Antibody side chains at a carboxypeptidase regulatory-like domain

The target is a carboxypeptidase regulatory-like domain-containing protein from Calycomorphotria hydatis: MSRIFALLLLCGTLLSAGCSPKSDGPQRYSLSGVVTYNGQPVEYGQVMLSPDRDKGNSGPASVARIQNGEYETFPGKGVVGGAFKVTITSDNPQNEYSDPIFPPYKTTVELPHEATTHDFVVPVK

The starting binder is an antibody Fv: VH: QVQLQQSGAELVKPGASVKLSCTPSGFNLFDMYIQWVKQRPEQGLEWIGRIFVAIDLTKYDPKFQGKATITADTSSNTAYLQLSSLTSEDTAVYYCASPTFDYENSELKEYWGQGTTVTVSS VL: DIEMTQSPSSLGVSVGEKVTMSCKSSQNLLRPVRNRNFLAWYQQKPGQSPKLLIYWASTRASGVPDRFTGTGSGTDFTLTISSVKAEDLAVYYCQQIYEPPLTFGAGTKLELK

Predicted complex (target, then binder):
Amino acid sequence: MSRIFALLLLCGTLLSAGCSPKSDGPQRYSLSGVVTYNGQPVEYGQVMLSPDRDKGNSGPASVARIQNGEYETFPGKGVVGGAFKVTITSDNPQNEYSDPIFPPYKTTVELPHEATTHDFVVPVK
Amino acid sequence: QVQLQQSGAELVKPGASVKLSCTPSGFNLFDMYIQWVKQRPEQGLEWIGRIFVAIDLTKYDPKFQGKATITADTSSNTAYLQLSSLTSEDTAVYYCASPTFDYENSELKEYWGQGTTVTVSS
Amino acid sequence: DIEMTQSPSSLGVSVGEKVTMSCKSSQNLLRPVRNRNFLAWYQQKPGQSPKLLIYWASTRASGVPDRFTGTGSGTDFTLTISSVKAEDLAVYYCQQIYEPPLTFGAGTKLELK
């Protein structure tokens, strides 16, 4: 169910419901998992997901904090499903003067149109 | 070359509010930390707070809680500092700054805006 | 909050002189991870924005001349200028970059005798 994000505000073509749940954008699904680097949980960082427009996906970007190796998209800020470009960082959100453990890691993922779990392994070197 | 372009000087009355802007060139704001620093005339530097834009995470010096509000708008690539209930103690130059890690050279860089002068007439 | 105390508040110098200034923090700025002291030094010339000179207590920022050296650990830090040039006349601030609020010292003004 693809949606243009301007203004909408209506019962789009929701598959399972009439107008009682009012959606202001495409349906978004929670995404969670773990992130490891060099065999260790990534203590701090971010998982940033953008729909892969080169593969015909569209919709809003999503971001999640990594805390003690675990991440989960914020409530209401999940992914639309489909193909994604992913950037994983190890920036410490509590201290902008800490150097990151690894450079930004870019990868891709195909996600189902449902709440799901996906683990990331940041390659060494 | 990265620059942080700040908005122009403000002359305002006590009790009013003002909103200052900071626009990076050469960088996407989404990936940045933006800090705000106050300097009263002939005085030292005071850290106000900062935002990590990617996750909309702010931190403030308690002295500026309720006085300062830091926000960012990724669609206009601009960060903001709003100052409320202005008094003569708010007359100062306000800087934005951004520490940025340069992975290629394994070094930290820090970019500073030119500063915005706020004058609160008493 | 971590208090930062700089001394002296001002310092008269001649060109070519070695200069040392002090910064003390009310708390230990050393983090065990990577064994780093979270302390920065800034230079500010009249009418200009501050410029980062030193970060992590002793790491020189890009483009900063070799005559600037940061030393110290824990709570006691020193900025040294080995041979002062006229362009070094400025106010120098230390800042703890350990935890918010990222407090500054009051500054050391370097001026000609």

The site is a target loop running from D91 to P104, together with strand residues including Q46, M48, V63 and R65. The loop offers acidic side chains, prolines and an aromatic Y97 that meets both antibody chains. Numbering is sequential along each chain. Binder residues are marked VH or VL, and unmarked residues belong to the target. All structures and binding outcomes here are computed, not measured.

Candidate 1 changes VH F to Y at position 52, where the phenylalanine rests against Q46 and P93. Would you keep it or drop it?

Result: Drop it; predicted binding suffers. The tyrosine retains both contacts and adds a hydrogen bond to Q46, which may not repay the cost of taking its hydroxyl out of water. The starting design remains the parent sequence, which changes only when a candidate improves on it.

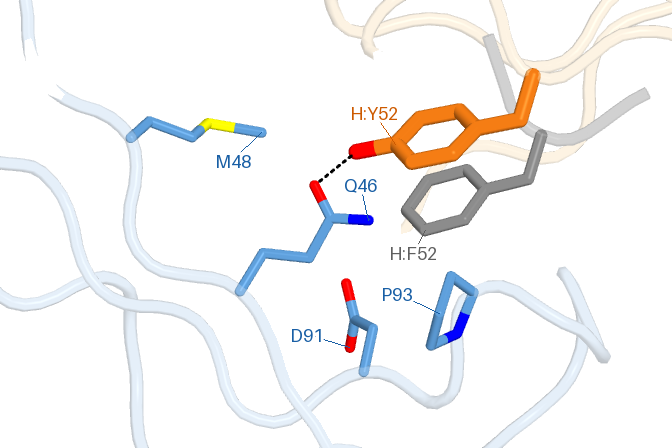
VH F to Y at position 52 beside Q46, M48, D91 and P93, with the old side chain gray, the new one orange and target residues blue. Dashes in these pictures mark polar contacts in a single prediction; the description keeps to bonds found in a majority of the models.

Candidate 2 changes VH D to K at position 31, where the aspartate only grazes M48. Is this predicted to strengthen or weaken binding?

Result: It is predicted to strengthen it, and this becomes the parent sequence. The lysine also just grazes M48, while VH F30 gains V63 and VH Y103 loses P104. These small shifts do not clearly explain the gain.

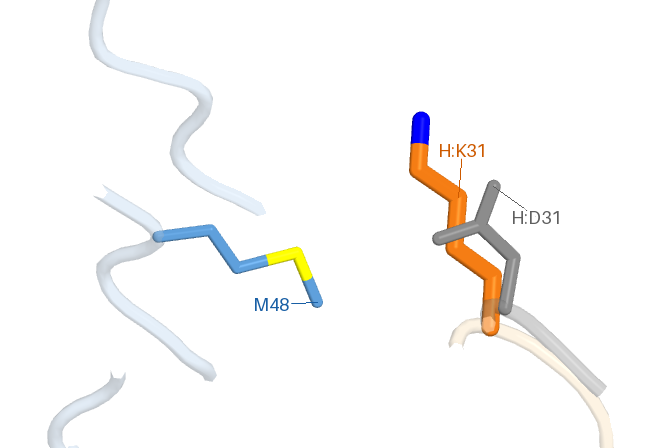
VH D to K at position 31, beside M48.

Candidate 3 combines VH R to P at position 50, VH Y to L at position 103 and VL L to Y at position 102. The arginine forms a salt bridge with E96 and a hydrogen bond to the Q94 backbone. VH Y103 covers P100, F102 and P103, and VL L102 touches Y97. Does binding improve over the parent sequence?

Result: No, predicted binding declines sharply. The proline has no stable target contact, VH L103 touches P100 and P104, and VL Y102 keeps Y97 and hydrogen-bonds to N95. Losing the charge partner of E96 is a plausible cause, though it is not isolated.

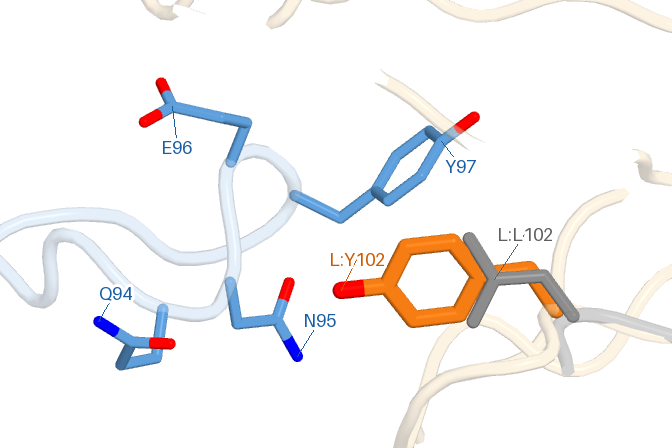
VL L to Y at position 102 near N95, E96 and Y97, with the old binder overlaid on the new pose.

Candidate 4 makes VH F to L at position 30, VH Y to W at position 33 and VL L to F at position 102. VH F30 touches M48 and V63, VH Y33 meets E96 and hydrogen-bonds to the N92 backbone, and VL L102 meets Y97. Does this make the antibody bind better?

Result: No, it is predicted to bind worse. The larger rings reach more of the loop, but the N92 hydrogen bond disappears and VH L30 makes no lasting contact. Losing the hydrophobic hold on the strands may outweigh the added packing.

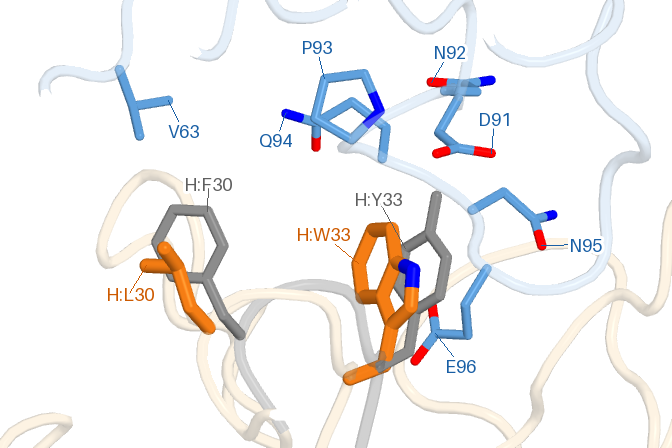
VH Y to W at position 33 and VH F to L at position 30, with V63, N92, P93 and E96.

Candidate 5 changes VL L to K at position 102, replacing the leucine against Y97. Would dropping it mean missing a better binder?

Result: No, drop it; computed binding declines. The lysine keeps Y97 and forms a salt bridge with E96, but hydrogen bonds from VH Q35 to E96 and VH R50 to the Q94 backbone vanish. The extra charge seems to disturb an existing polar network.

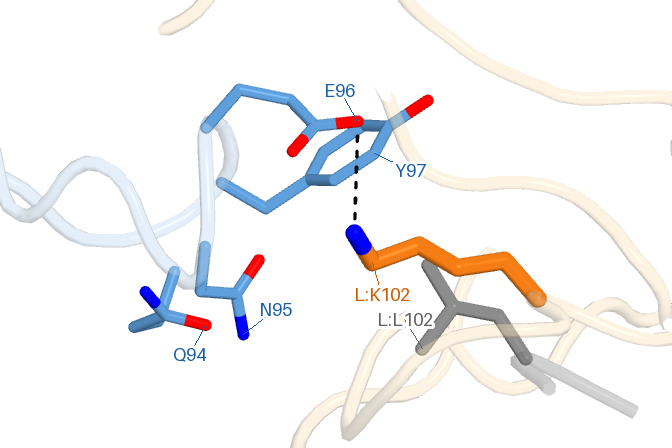
VL L to K at position 102, with Q94, N95, E96 and Y97.

Candidate 6 combines VH R to L at position 50, VH Y to W at position 103 and VL W to Y at position 56. The arginine pairs with E96, VH Y103 covers P100, F102 and P103, and VL W56 touches D99 and hydrogen-bonds to the Y97 backbone. Which bin fits: stronger, weaker or no change?

Result: A much weaker predicted binder. VH W103 adds P104 and VL Y56 adds a bond to the S98 backbone. VH L50 touches E96 but cannot balance its charge, again suggesting that the arginine matters.

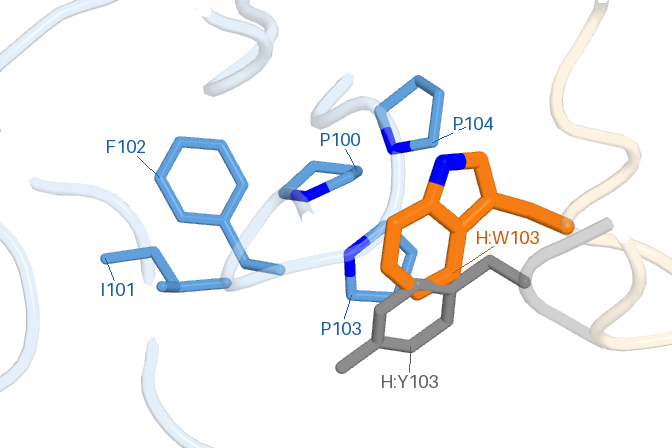
VH Y to W at position 103, beside P100 through P104.

Candidate 7 changes VL R to I at position 31, where the arginine lightly brushes N95. Would you keep it or drop it?

Result: Drop it; modelled binding suffers. The isoleucine is just as peripheral. Elsewhere VL R34 gains a hydrogen bond to Y44 and VH F30 loses M48, but the local contacts offer no explanation.

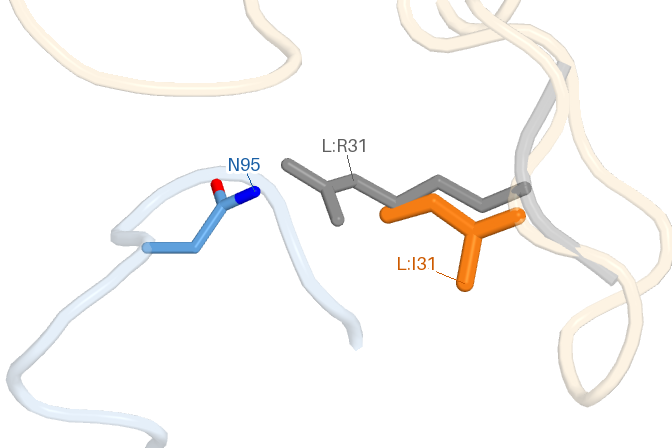
VL R to I at position 31, beside N95.

Candidate 8 makes VH Y to W at position 33, VH F to W at position 101 and VL R to D at position 31. The tyrosine meets N92 and E96, the phenylalanine lies against D99 and P100, and the arginine brushes N95. Is this predicted to strengthen or weaken binding?

Result: Neither; predicted binding stays about the same, and the parent sequence stands. VH W33 trades the N92 hydrogen bond for broader packing, VH W101 keeps the same partners, and VL D31 has no stable contact. The effects may be small or may cancel.

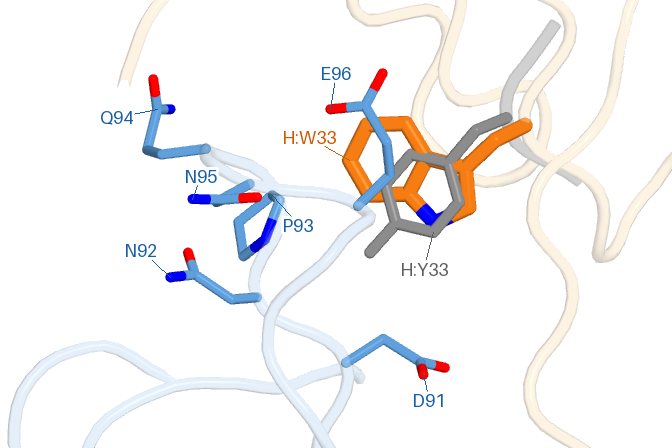
VH Y to W at position 33, beside D91 through E96.

Candidate 9 combines VH F to T at position 52, VH F to M at position 101 and VL R to Y at position 34. VH F52 touches Q46 and P93, VH F101 touches D99 and P100, and the arginine forms a salt bridge with D99. Does binding improve over the parent sequence?

Result: No, predicted binding declines. The threonine hydrogen-bonds to the P93 backbone but loses Q46, the methionine trades P100 for Y97, and the tyrosine bonds to N92. These gains probably fail to offset the lost VH rings and salt bridge.

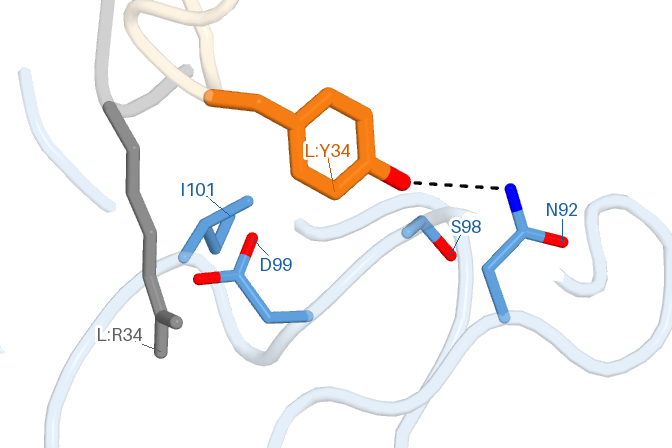
VL R to Y at position 34 near N92, S98, D99 and I101, with the old binder overlaid on the new pose.

Candidate 10 changes VL F to Y at position 38, where the ring sits against N95, Y97 and S98. Does this make the antibody bind better?

Result: No, it is predicted to bind far worse. The tyrosine hydrogen-bonds to the D99 backbone but leaves N95, and several VH contacts shift, including loss of that between VH F101 and D99. Accommodating the hydroxyl may unsettle the loop's fit.

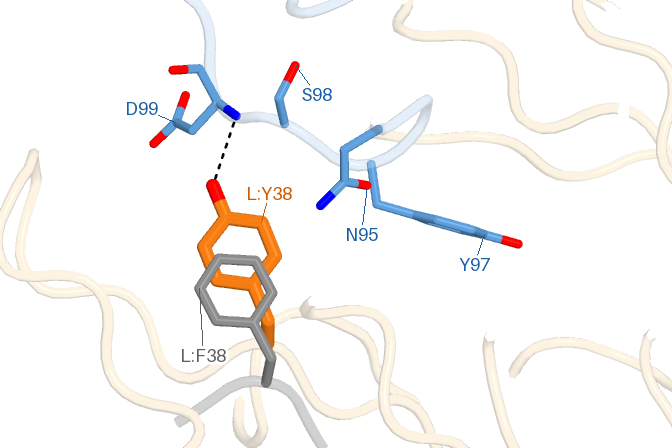
VL F to Y at position 38, with N95, Y97, S98 and D99.

Candidate 11 makes three VH replacements: A to P at position 54, L to F at position 57 and F to W at position 101. The alanine hardly reaches M48 and V63, the leucine touches P93, and the phenylalanine meets D99 and P100. Would dropping it mean missing a better binder?

Result: Yes, keep it; it is predicted to bind better and becomes the parent sequence. VH P54 settles against M48, VH F57 spans P93 and Q94, and VH W101 retains D99 and P100. Fuller packing is a likely reason, but no single replacement can take the credit.

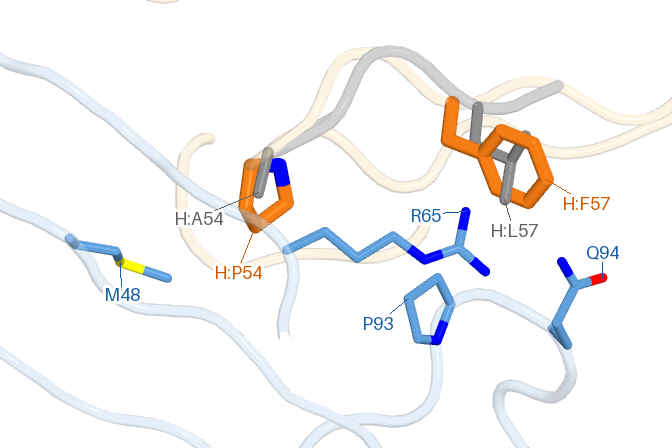
VH L to F at position 57 and VH A to P at position 54, with M48, R65, P93 and Q94.

Candidate 12 changes VH I to L at position 55, where the isoleucine contacts R65 and P93. Which bin fits: stronger, weaker or no change?

Result: No appreciable change in predicted binding, so the parent sequence stays. The leucine keeps both partners and adds Q46. This spot appears to accept either of these equally sized hydrophobic side chains.

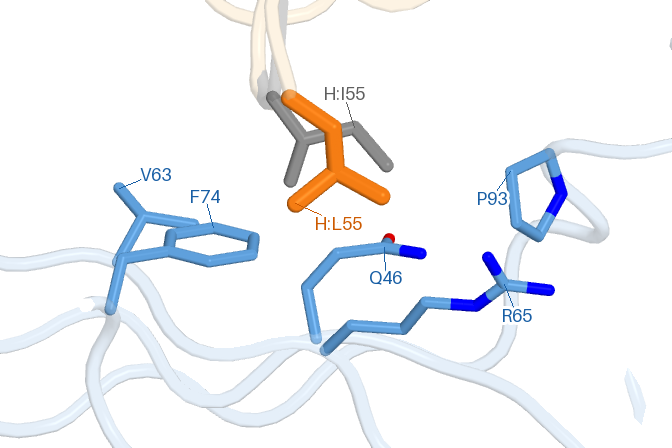
VH I to L at position 55, with Q46, V63, R65 and P93.

Candidate 13 changes VH F to H at position 52, VH P to K at position 99 and VH L to N at position 108. The phenylalanine touches Q46, D91 and P93, the proline E96 and Y97, and the leucine Y97. Would you keep it or drop it?

Result: Drop it; predicted binding suffers badly. The histidine hydrogen-bonds to D91 and the lysine to the E96 backbone, but the asparagine scarcely reaches Y97. VH Q35 loses its bonds to E96 and Y97, so disruption of the pocket around that pair is a likely cause.

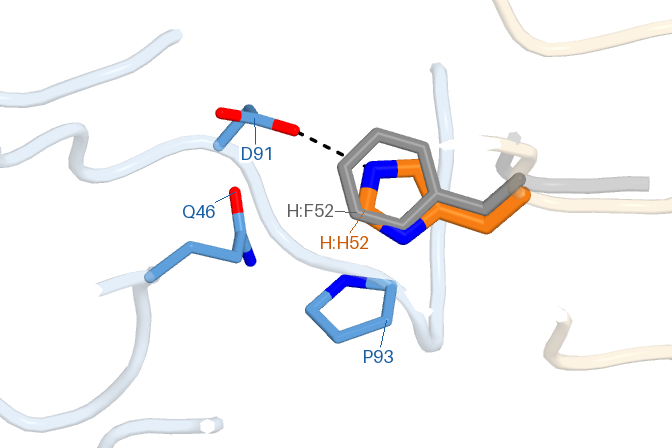
VH F to H at position 52, with Q46, D91 and P93.

Candidate 14 changes VH S to W at position 106, where the serine has no lasting target contact. Is this predicted to strengthen or weaken binding?

Result: It is predicted to weaken it greatly. The tryptophan reaches P100 and P103, but VH Y103 loses P103 and VH F52 loses Q46. In this setting, the bulky ring may displace its neighbour and shift the pose.

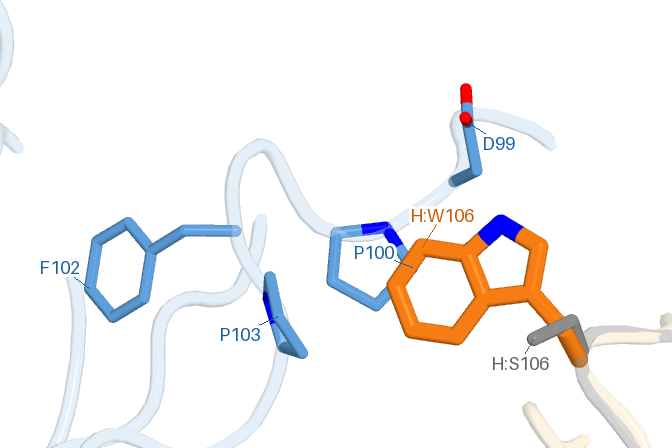
VH S to W at position 106 near P100, F102 and P103, with the old binder overlaid on the new pose.

Candidate 15 combines VH F to H at position 57, VH W to L at position 101 and VL Y to F at position 98. VH F57 covers P93 and Q94, VH W101 covers D99 and P100, and VL Y98 hydrogen-bonds to N95 through its own backbone. Does binding improve over the parent sequence?

Result: No, computed binding declines steeply. The N95 bond survives, as a backbone contact can, but the histidine only skims P93 and Q94 and the leucine loses D99. Reduced aromatic coverage of the loop probably contributes.

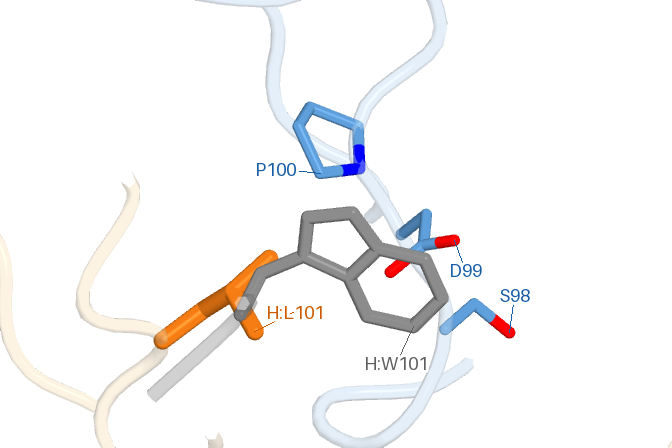
VH W to L at position 101, with S98, D99 and P100.

Candidate 16 changes VH I to L at position 55, VH T to L at position 100 and VH S to W at position 106. The isoleucine contacts R65 and P93, while the threonine and serine have no stable target partner. Does this make the antibody bind better?

Result: Yes, predicted binding goes up, and this becomes the parent sequence. VH L55 adds Q46, and VH W106 lies along P100, I101, F102 and P103 without taking P103 from VH Y103. VH L100 still makes no stable contact. Since neither of the other replacements helps alone, it may shape CDR-H3 to accommodate the tryptophan, though it is not tested separately.

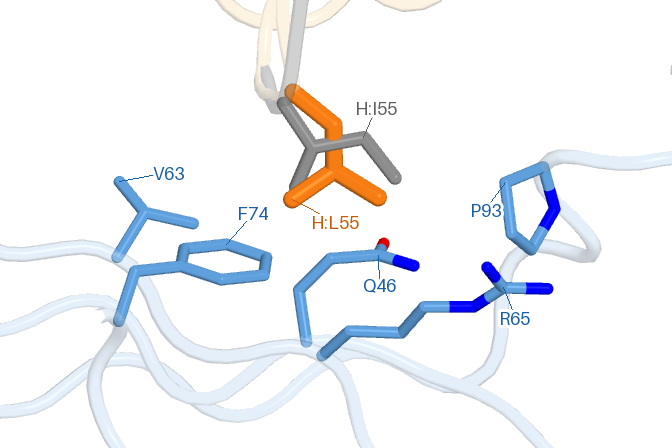
VH I to L at position 55, with Q46, R65, F74 and P93.

The best design overall is candidate 16, which also carries the replacements of candidates 2 and 11 and is predicted to bind far better than the start: VH: QVQLQQSGAELVKPGASVKLSCTPSGFNLFKMYIQWVKQRPEQGLEWIGRIFVPLDFTKYDPKFQGKATITADTSSNTAYLQLSSLTSEDTAVYYCASPLWDYENWELKEYWGQGTTVTVSS VL: DIEMTQSPSSLGVSVGEKVTMSCKSSQNLLRPVRNRNFLAWYQQKPGQSPKLLIYWASTRASGVPDRFTGTGSGTDFTLTISSVKAEDLAVYYCQQIYEPPLTFGAGTKLELK

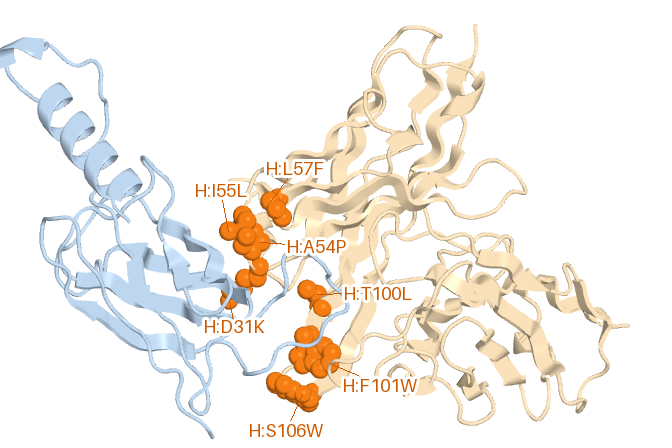
The whole final complex, with the target pale blue, the binder pale orange and side chains that differ from the start as orange spheres.

The predictions favor preserving the pocket around E96 and Y97: a positive arginine at VH 50, hydrogen bonds from VH Q35 and VH E110, and a nonpolar lining of VH P99, VH L108, VL F38 and VL L102. They also favor keeping VL R34 and VL R36 opposite the acidic D99.

Around that core, they favor rings against the target's prolines, with phenylalanine at VH 52 and 57 by P93, and aromatics at VH 101 and 103 by P100. VH F30, VH P54 and leucine or isoleucine at VH 55 cover the strands. Much of this evidence comes from grouped replacements. Lysine at VH 31 is favored for unclear reasons, and tryptophan at VH 106 only alongside leucines at VH 55 and 100.

The predictions argue against adding a hydroxyl at VH 52 or VL 38, a positive charge at VL 102 or isoleucine at VL 31, and against buying a new polar contact at the expense of the existing fit.